Side-chain changes in a minibinder against a Bacillaceae HMA domain

The starting design was a helical minibinder of 87 residues that laid its second and third helices against an HMA domain-containing protein from Bacillaceae. All structures here were modelled, and every effect on binding was predicted rather than measured.

Target sequence: MEKTVLKAAGLTCEHCEERVKNALLSTDGVFAVAVSLEKASIEIQFDGSQATVEQLASTVEEQGYHIVGKSDSAV

Starting binder: SSALEEAIRELEKLIELIKKGGLPRKKAEFLVNISEEIIEQARKALRRGSTVLVRKQIRRFVKLLKSMPVSEEIRRVAERLERLANQ

Here is the predicted structure of the unmutated complex.
Amino acid sequence: MEKTVLKAAGLTCEHCEERVKNALLSTDGVFAVAVSLEKASIEIQFDGSQATVEQLASTVEEQGYHIVGKSDSAV
Amino acid sequence: SSALEEAIRELEKLIELIKKGGLPRKKAEFLVNISEEIIEQARKALRRGSTVLVRKQIRRFVKLLKSMPVSEEIRRVAERLERLANQ
């Protein structure tokens, strides 16, 4: 069980929020996704044996955003 | 579908069981957040009629719960959730 917070440039609209959330939730090993437009951040709870922070960041970038920061918390 | 409505009720029961204790606070918070996420997605699925993603999310969560030292009550809820996701 792991948690990461991705900081994303360009995360500014509600439609974009749902698209990113659904893409991440469709990824194996992702349990929950919280998007904060105010903080320009995406908090992800996931299984580190099935997904990596790099894979999750790539998924977000495929939606058209640029990841500018990452922070992790292993459990 | 009736299976997703039942799954929502089981997840609500699960949240109450997790809050009653036995797990470290950080792990309990983690599991409550996952349960709430699935409830939200299940309600969306009921409105849209497509249940494939939320059933997969439920199966992921059941696998996680079975890998943890949880109470018998939580294990029984996990087993019921698994059956509901596979209907």

On the binder's second helix, F30 and N33 met target Q45, I34 rested on target F31, and E37 and E40 formed salt bridges with target K21. On the third helix, L53 leaned against target L25, R60 hydrogen-bonded to the backbone of target L25, T27 and V30, and L64 covered target M1 and F31. Each mutant was compared with the parent sequence, meaning the best design up to that point.

The first change, F61L, replaced a third-helix phenylalanine that only grazed target F31. Predicted affinity was lower. The leucine made no lasting target contact, and binder F30 lost its backbone hydrogen bond to target Q45, so the ring may have helped position the helices.

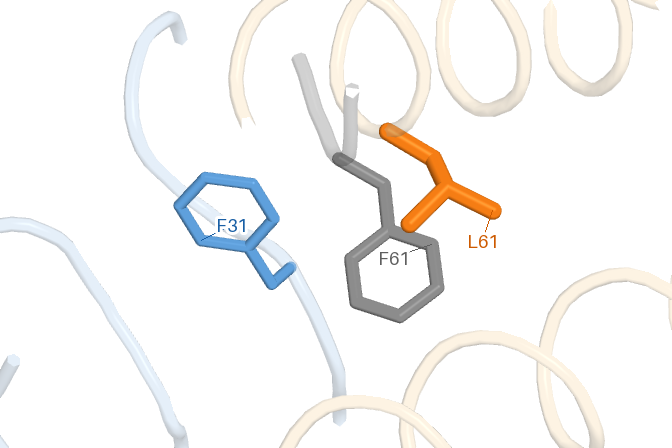
F61L beside target F31, with the old side chain gray, the new one orange and target residues blue. Dashes in these pictures mark polar contacts in a single prediction; some don't hold up in repeat predictions, and the text doesn't count them.

E37Y put tyrosine in place of the second-helix glutamate that paired with target K21 and lay against target A32. It was predicted to be severely damaging. The model found no reliable binding arrangement, perhaps because the ring was too bulky for this spot.

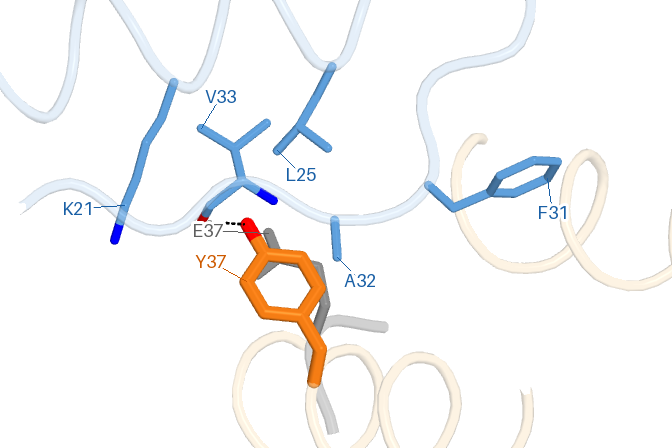
E37Y near target K21, A32 and V33.

On the third helix, Q57K altered a glutamine that just brushed target L25. The mutant was far less likely to bind, by the model, and could not be placed with confidence. So faint an original contact did not explain the loss, though a new positive charge near binder R60 may have been unfavorable.

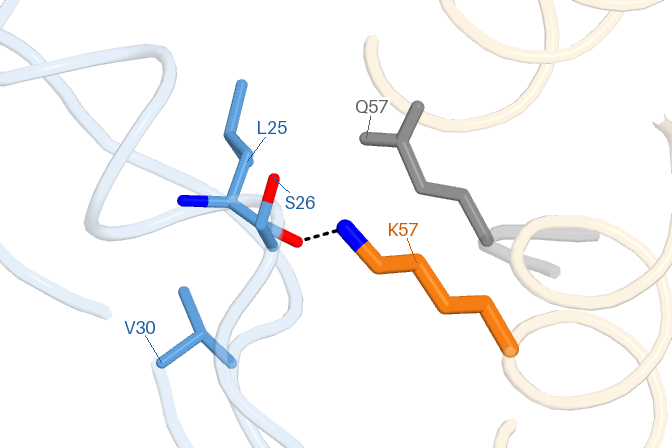
Q57K with target L25, S26 and V30.

K26R and F30K came together on the second helix. K26 had skimmed the target's tail, S73 to V75, while F30 lay on target M1 and Q45. Predicted affinity fell. Both new side chains reached target V75, and K30 hydrogen-bonded to its backbone while still touching target M1 and Q45. Added contacts thus did not ensure a gain, and neither change could be blamed alone.

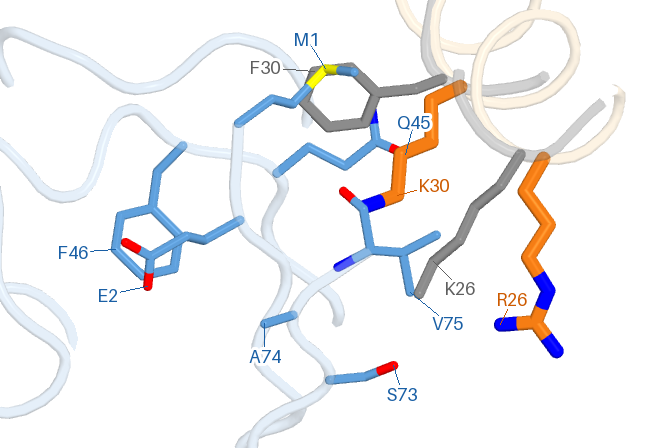
F30K and K26R near target M1, Q45 and V75.

E37Q removed the charge from the glutamate that met target K21 and A32. The change was predicted to be tolerated, without a gain, and the parent sequence stayed. Glutamine kept the contact with target A32 and hydrogen-bonded to the backbone of target V33, which plausibly offset the lost salt bridge.

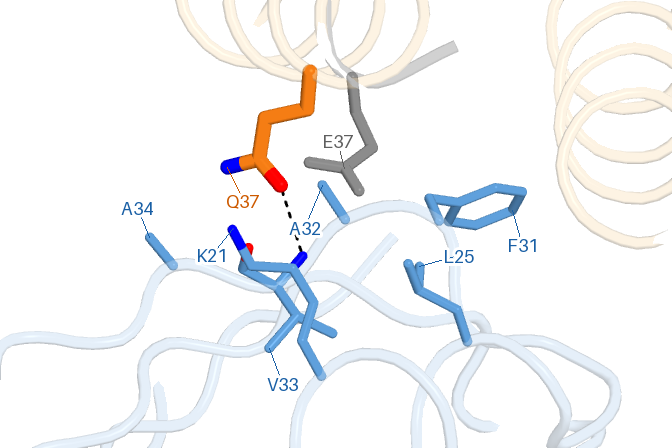
E37Q beside target K21, A32 and V33.

The next mutant combined E37N, at that same position facing target K21 and A32, with T51S, at a third-helix site with no regular target contact. The pair was predicted to be advantageous and entered the parent sequence. N37 sat on target A32 and bonded to the backbone of target V33, while S51 stayed out of contact. The shorter amide may have made this bond with less loss of flexibility than glutamine, but neither change was tested alone.

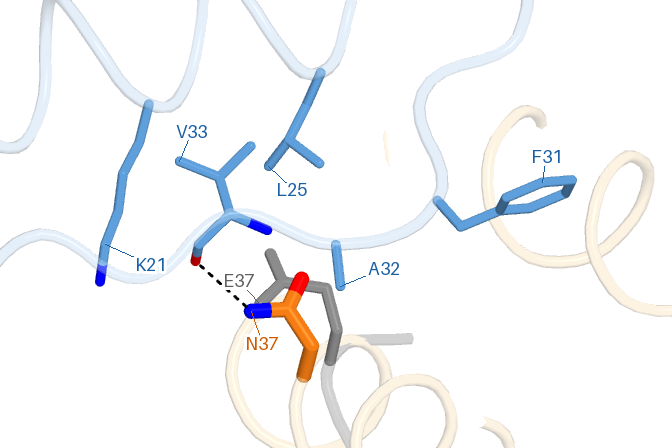
E37N with target K21, A32 and V33.

F30V and N37Y were then applied together. In the new parent sequence, F30 touched target M1, K3, Q45 and V75, and N37 held the backbone of target V33. Predicted affinity was far lower, and no dependable complex emerged. The earlier result with tyrosine cast suspicion on Y37, although valine, a poor helix former, could have contributed.

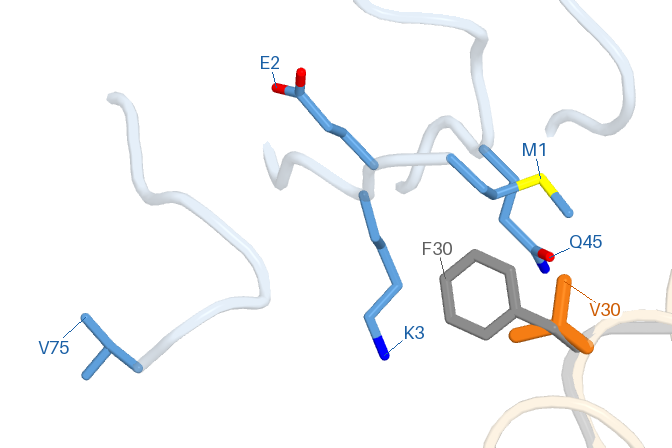
F30V among target M1, K3, Q45 and V75.

K27E reversed the charge of a second-helix lysine in glancing contact with target V75. Predicted binding was about the same, and the change was not kept. The glutamate found no stable partner, suggesting that this peripheral position contributed little.

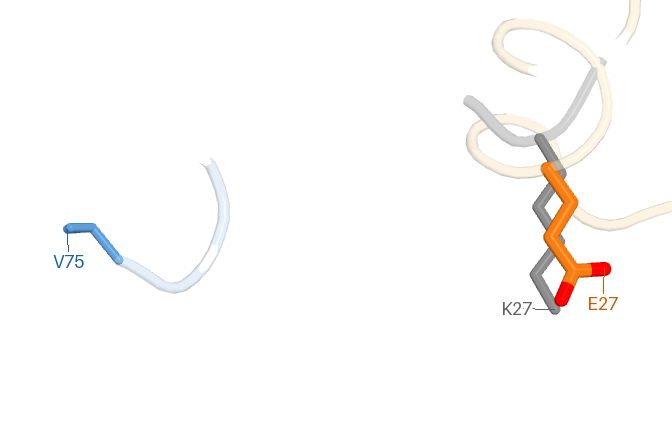
K27E next to target V75.

Nearby, R25E reversed the charge of an arginine that had no persistent contact with the target. By the model, the mutant was about as likely to bind, so the parent sequence stood. The glutamate also stayed clear of the target, probably too distant for its charge to matter.

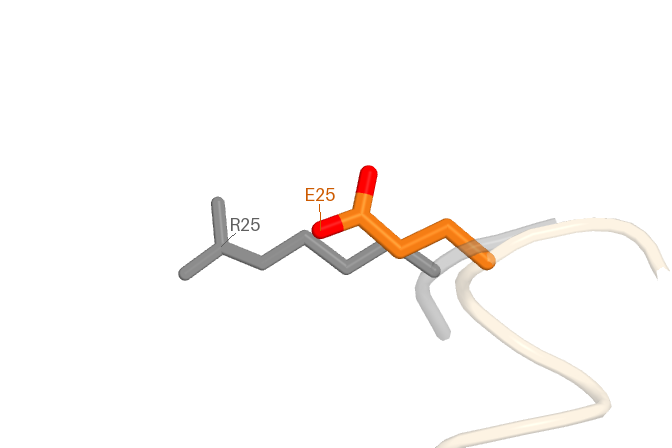
R25E, with no target residue close enough to draw.

F30L exchanged the ring lying on target M1, K3, Q45 and V75 for a smaller hydrophobic group. This was predicted to be tolerated but was not adopted. Leucine touched only target M1, which implied that the ring's wider contacts had been worth little.

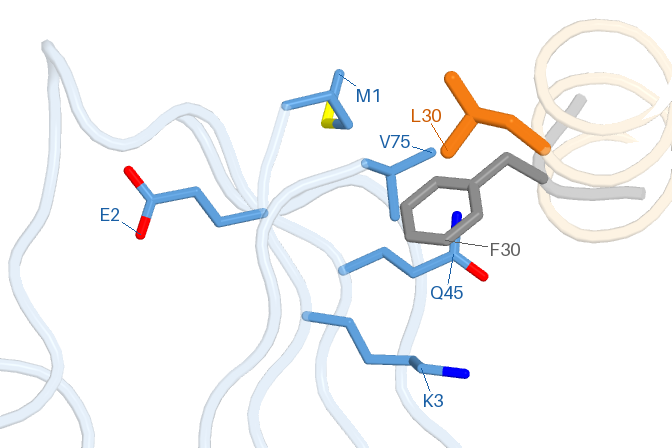
F30L with target M1, K3, Q45 and V75.

L53W enlarged the third-helix leucine that nestled against target N22, L25 and S26. Predicted affinity dropped sharply. The model gave no trustworthy placement, possibly because tryptophan could not fit where the binder met the target's helix.

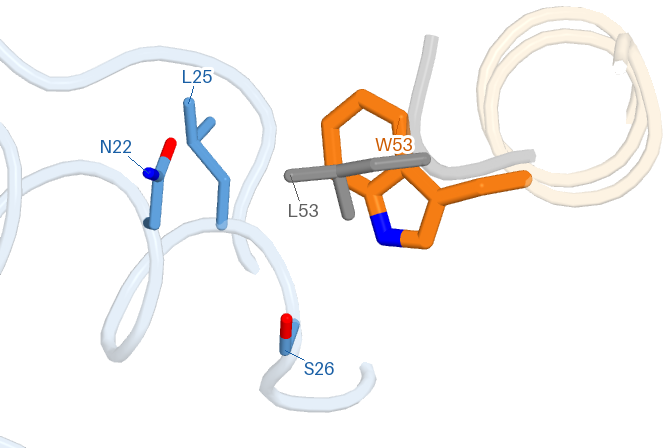
L53W facing target N22, L25 and S26.

N37F and R60K together replaced the asparagine bonded to the backbone of target V33 and the arginine bonded to that of target L25, T27 and V30. The combination was predicted to be highly damaging. F37 lay on target A32 and A34 without a hydrogen bond, and K60 bonded only to target L25. Binder F30 and N33 also lost their bonds to target Q45, and E40 its bridge to target K21. Either change could have been responsible, since phenylalanine lacks a polar side chain and lysine cannot spread hydrogen bonds as arginine does.

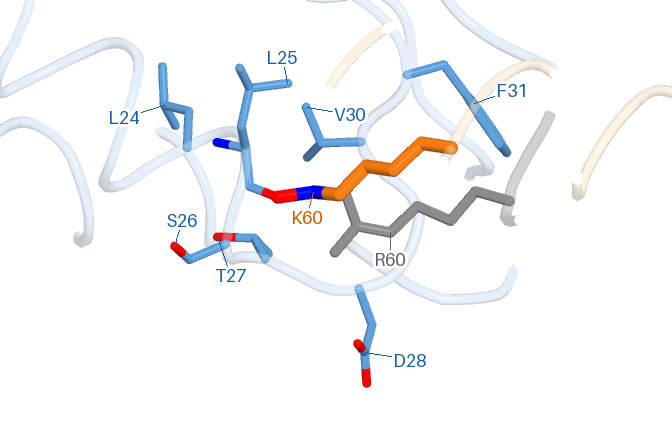
R60K near target L25, T27, V30 and F31.

F30D placed a small acid where the ring had met target M1, K3, Q45 and V75. Predicted affinity was higher, and this mutant became the parent sequence. D30 touched only target M1, but binder I34 now reached that methionine too, and binder Q57 gained a hydrogen bond to the backbone of target F31. The benefit may have come from a resettling of the wider interface.

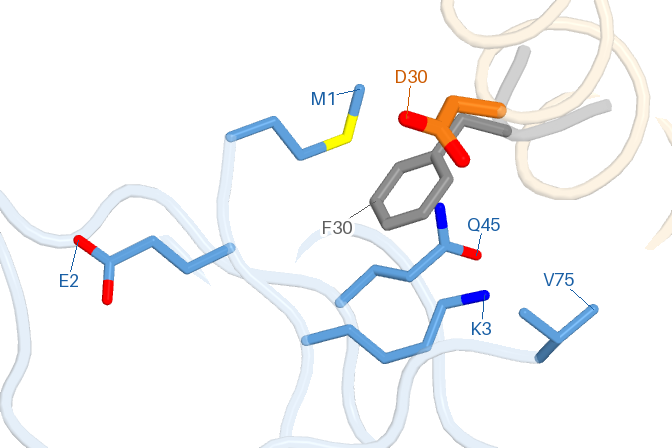
F30D beside target M1, K3 and Q45.

D30R swapped that aspartate, resting on target M1, for a long basic side chain. Predicted affinity hardly moved, and D30 was retained. Arginine touched target M1, Q45 and V75 and bonded to target S73, but sat near the like charge of target K3. Binder L31 took over the contact with target M1 from I34. Gains and costs may have cancelled, and a negative charge was evidently not required.

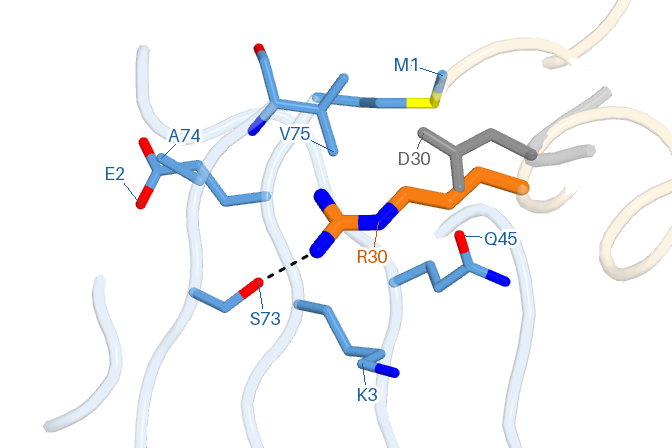
D30R among target M1, K3, Q45, S73 and V75.

On the second helix, N33T replaced the asparagine hydrogen-bonded to target Q45. The mutant was less likely to bind, by the model. Threonine still touched that glutamine but made no bond, probably for lack of reach. Binder L53 also lost contact with target N22, and Q57 its bond to target F31.

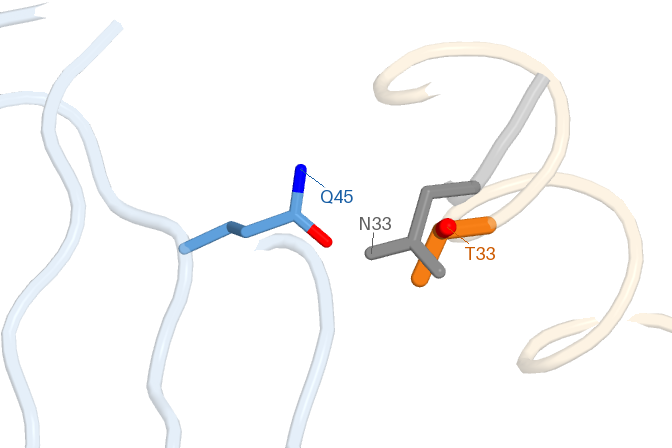
N33T opposite target Q45.

I34H introduced a polar ring in place of the second-helix isoleucine seated on target M1 and F31. The change was predicted to be very damaging. No convincing bound structure resulted, perhaps because histidine suited this greasy patch in neither shape nor polarity.

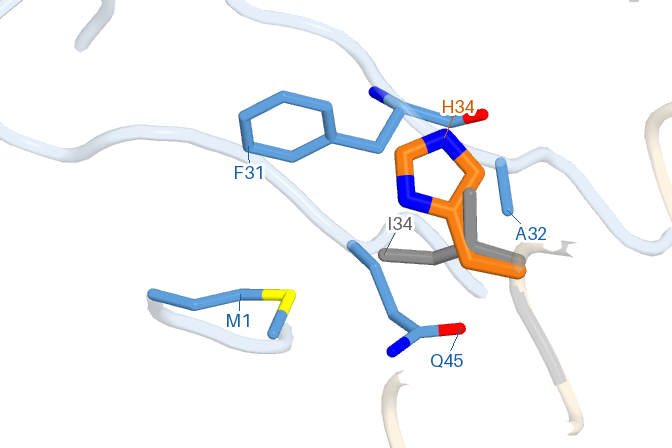
I34H, laid onto the parent's pose, with target M1, F31, A32 and Q45.

I34G removed the same side chain from target M1 and F31 altogether. Predicted affinity was much lower, and the binder's position was again uncertain. Glycine can weaken a helix, but together with the histidine result this pointed to a need for hydrophobic packing here.

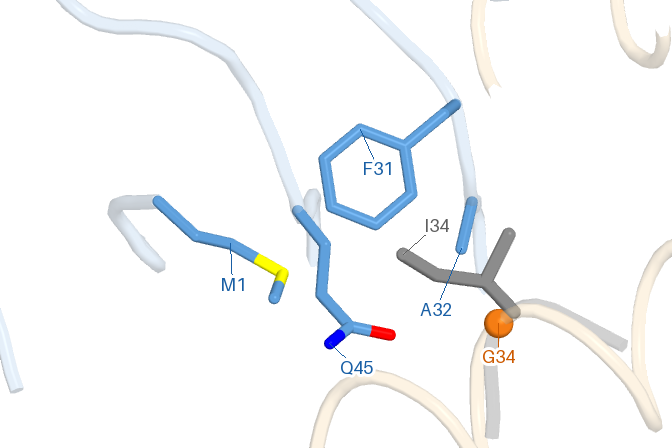
I34G with target M1, F31, A32 and Q45.

Q41N shortened a second-helix glutamine that lay against target L25. The change was predicted to be advantageous and was kept. Asparagine made only faint contact with that leucine, so its own contacts did not explain the gain, though a shorter side chain might have let its neighbors settle closer.

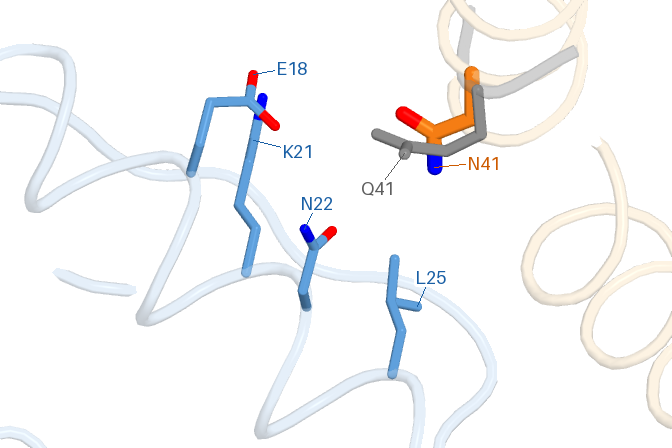
Q41N near target E18, K21, N22 and L25.

That mutant was the best design overall, carrying F30D, E37N, Q41N and T51S. Its predicted affinity was far higher than that of the starting design, and its interface was modelled with confidence.

Final binder: SSALEEAIRELEKLIELIKKGGLPRKKAEDLVNISENIIENARKALRRGSSVLVRKQIRRFVKLLKSMPVSEEIRRVAERLERLANQ

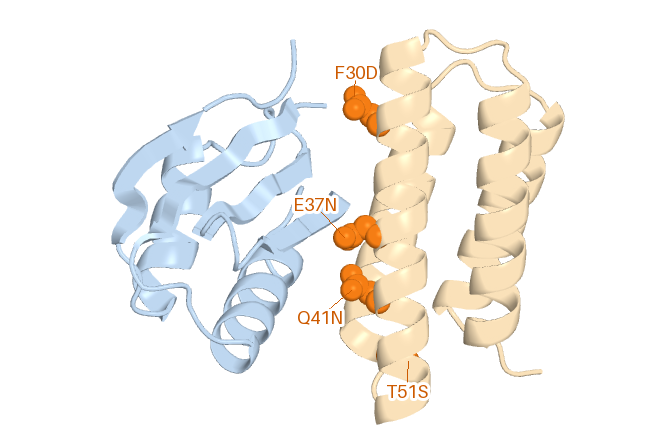
The final complex, with the target pale blue, the binder pale orange and the side chains that differ from the start as orange spheres.

For this target, the predictions favored compact hydrophobic side chains surrounded by hydrogen bonds, many of them to the target's backbone. Binder I34 and L64 covered target F31, and L53 fitted against target N22, L25 and S26. Amides suited position 33, bonded to target Q45, and positions 37 and 57, bonded to the backbone of target V33 and F31 respectively. Arginine at 60 held the backbone of target L25, T27 and V30. In the final model, binder E40 paired with target K21, and K44 and R48 with target E18, although those binder positions were never varied.

The predictions also preferred the shorter amide at 41. At 30 they favored aspartate, which ended up paired with target K3, though arginine did about as well. Positions 25 and 27 accepted a reversal of charge. The model argued against aromatic rings at 37, tryptophan at 53, histidine or glycine at 34 and threonine at 33. It also disfavored lysine at 57 and leucine at 61, even though the original residues there had scarcely reached the target in the starting design.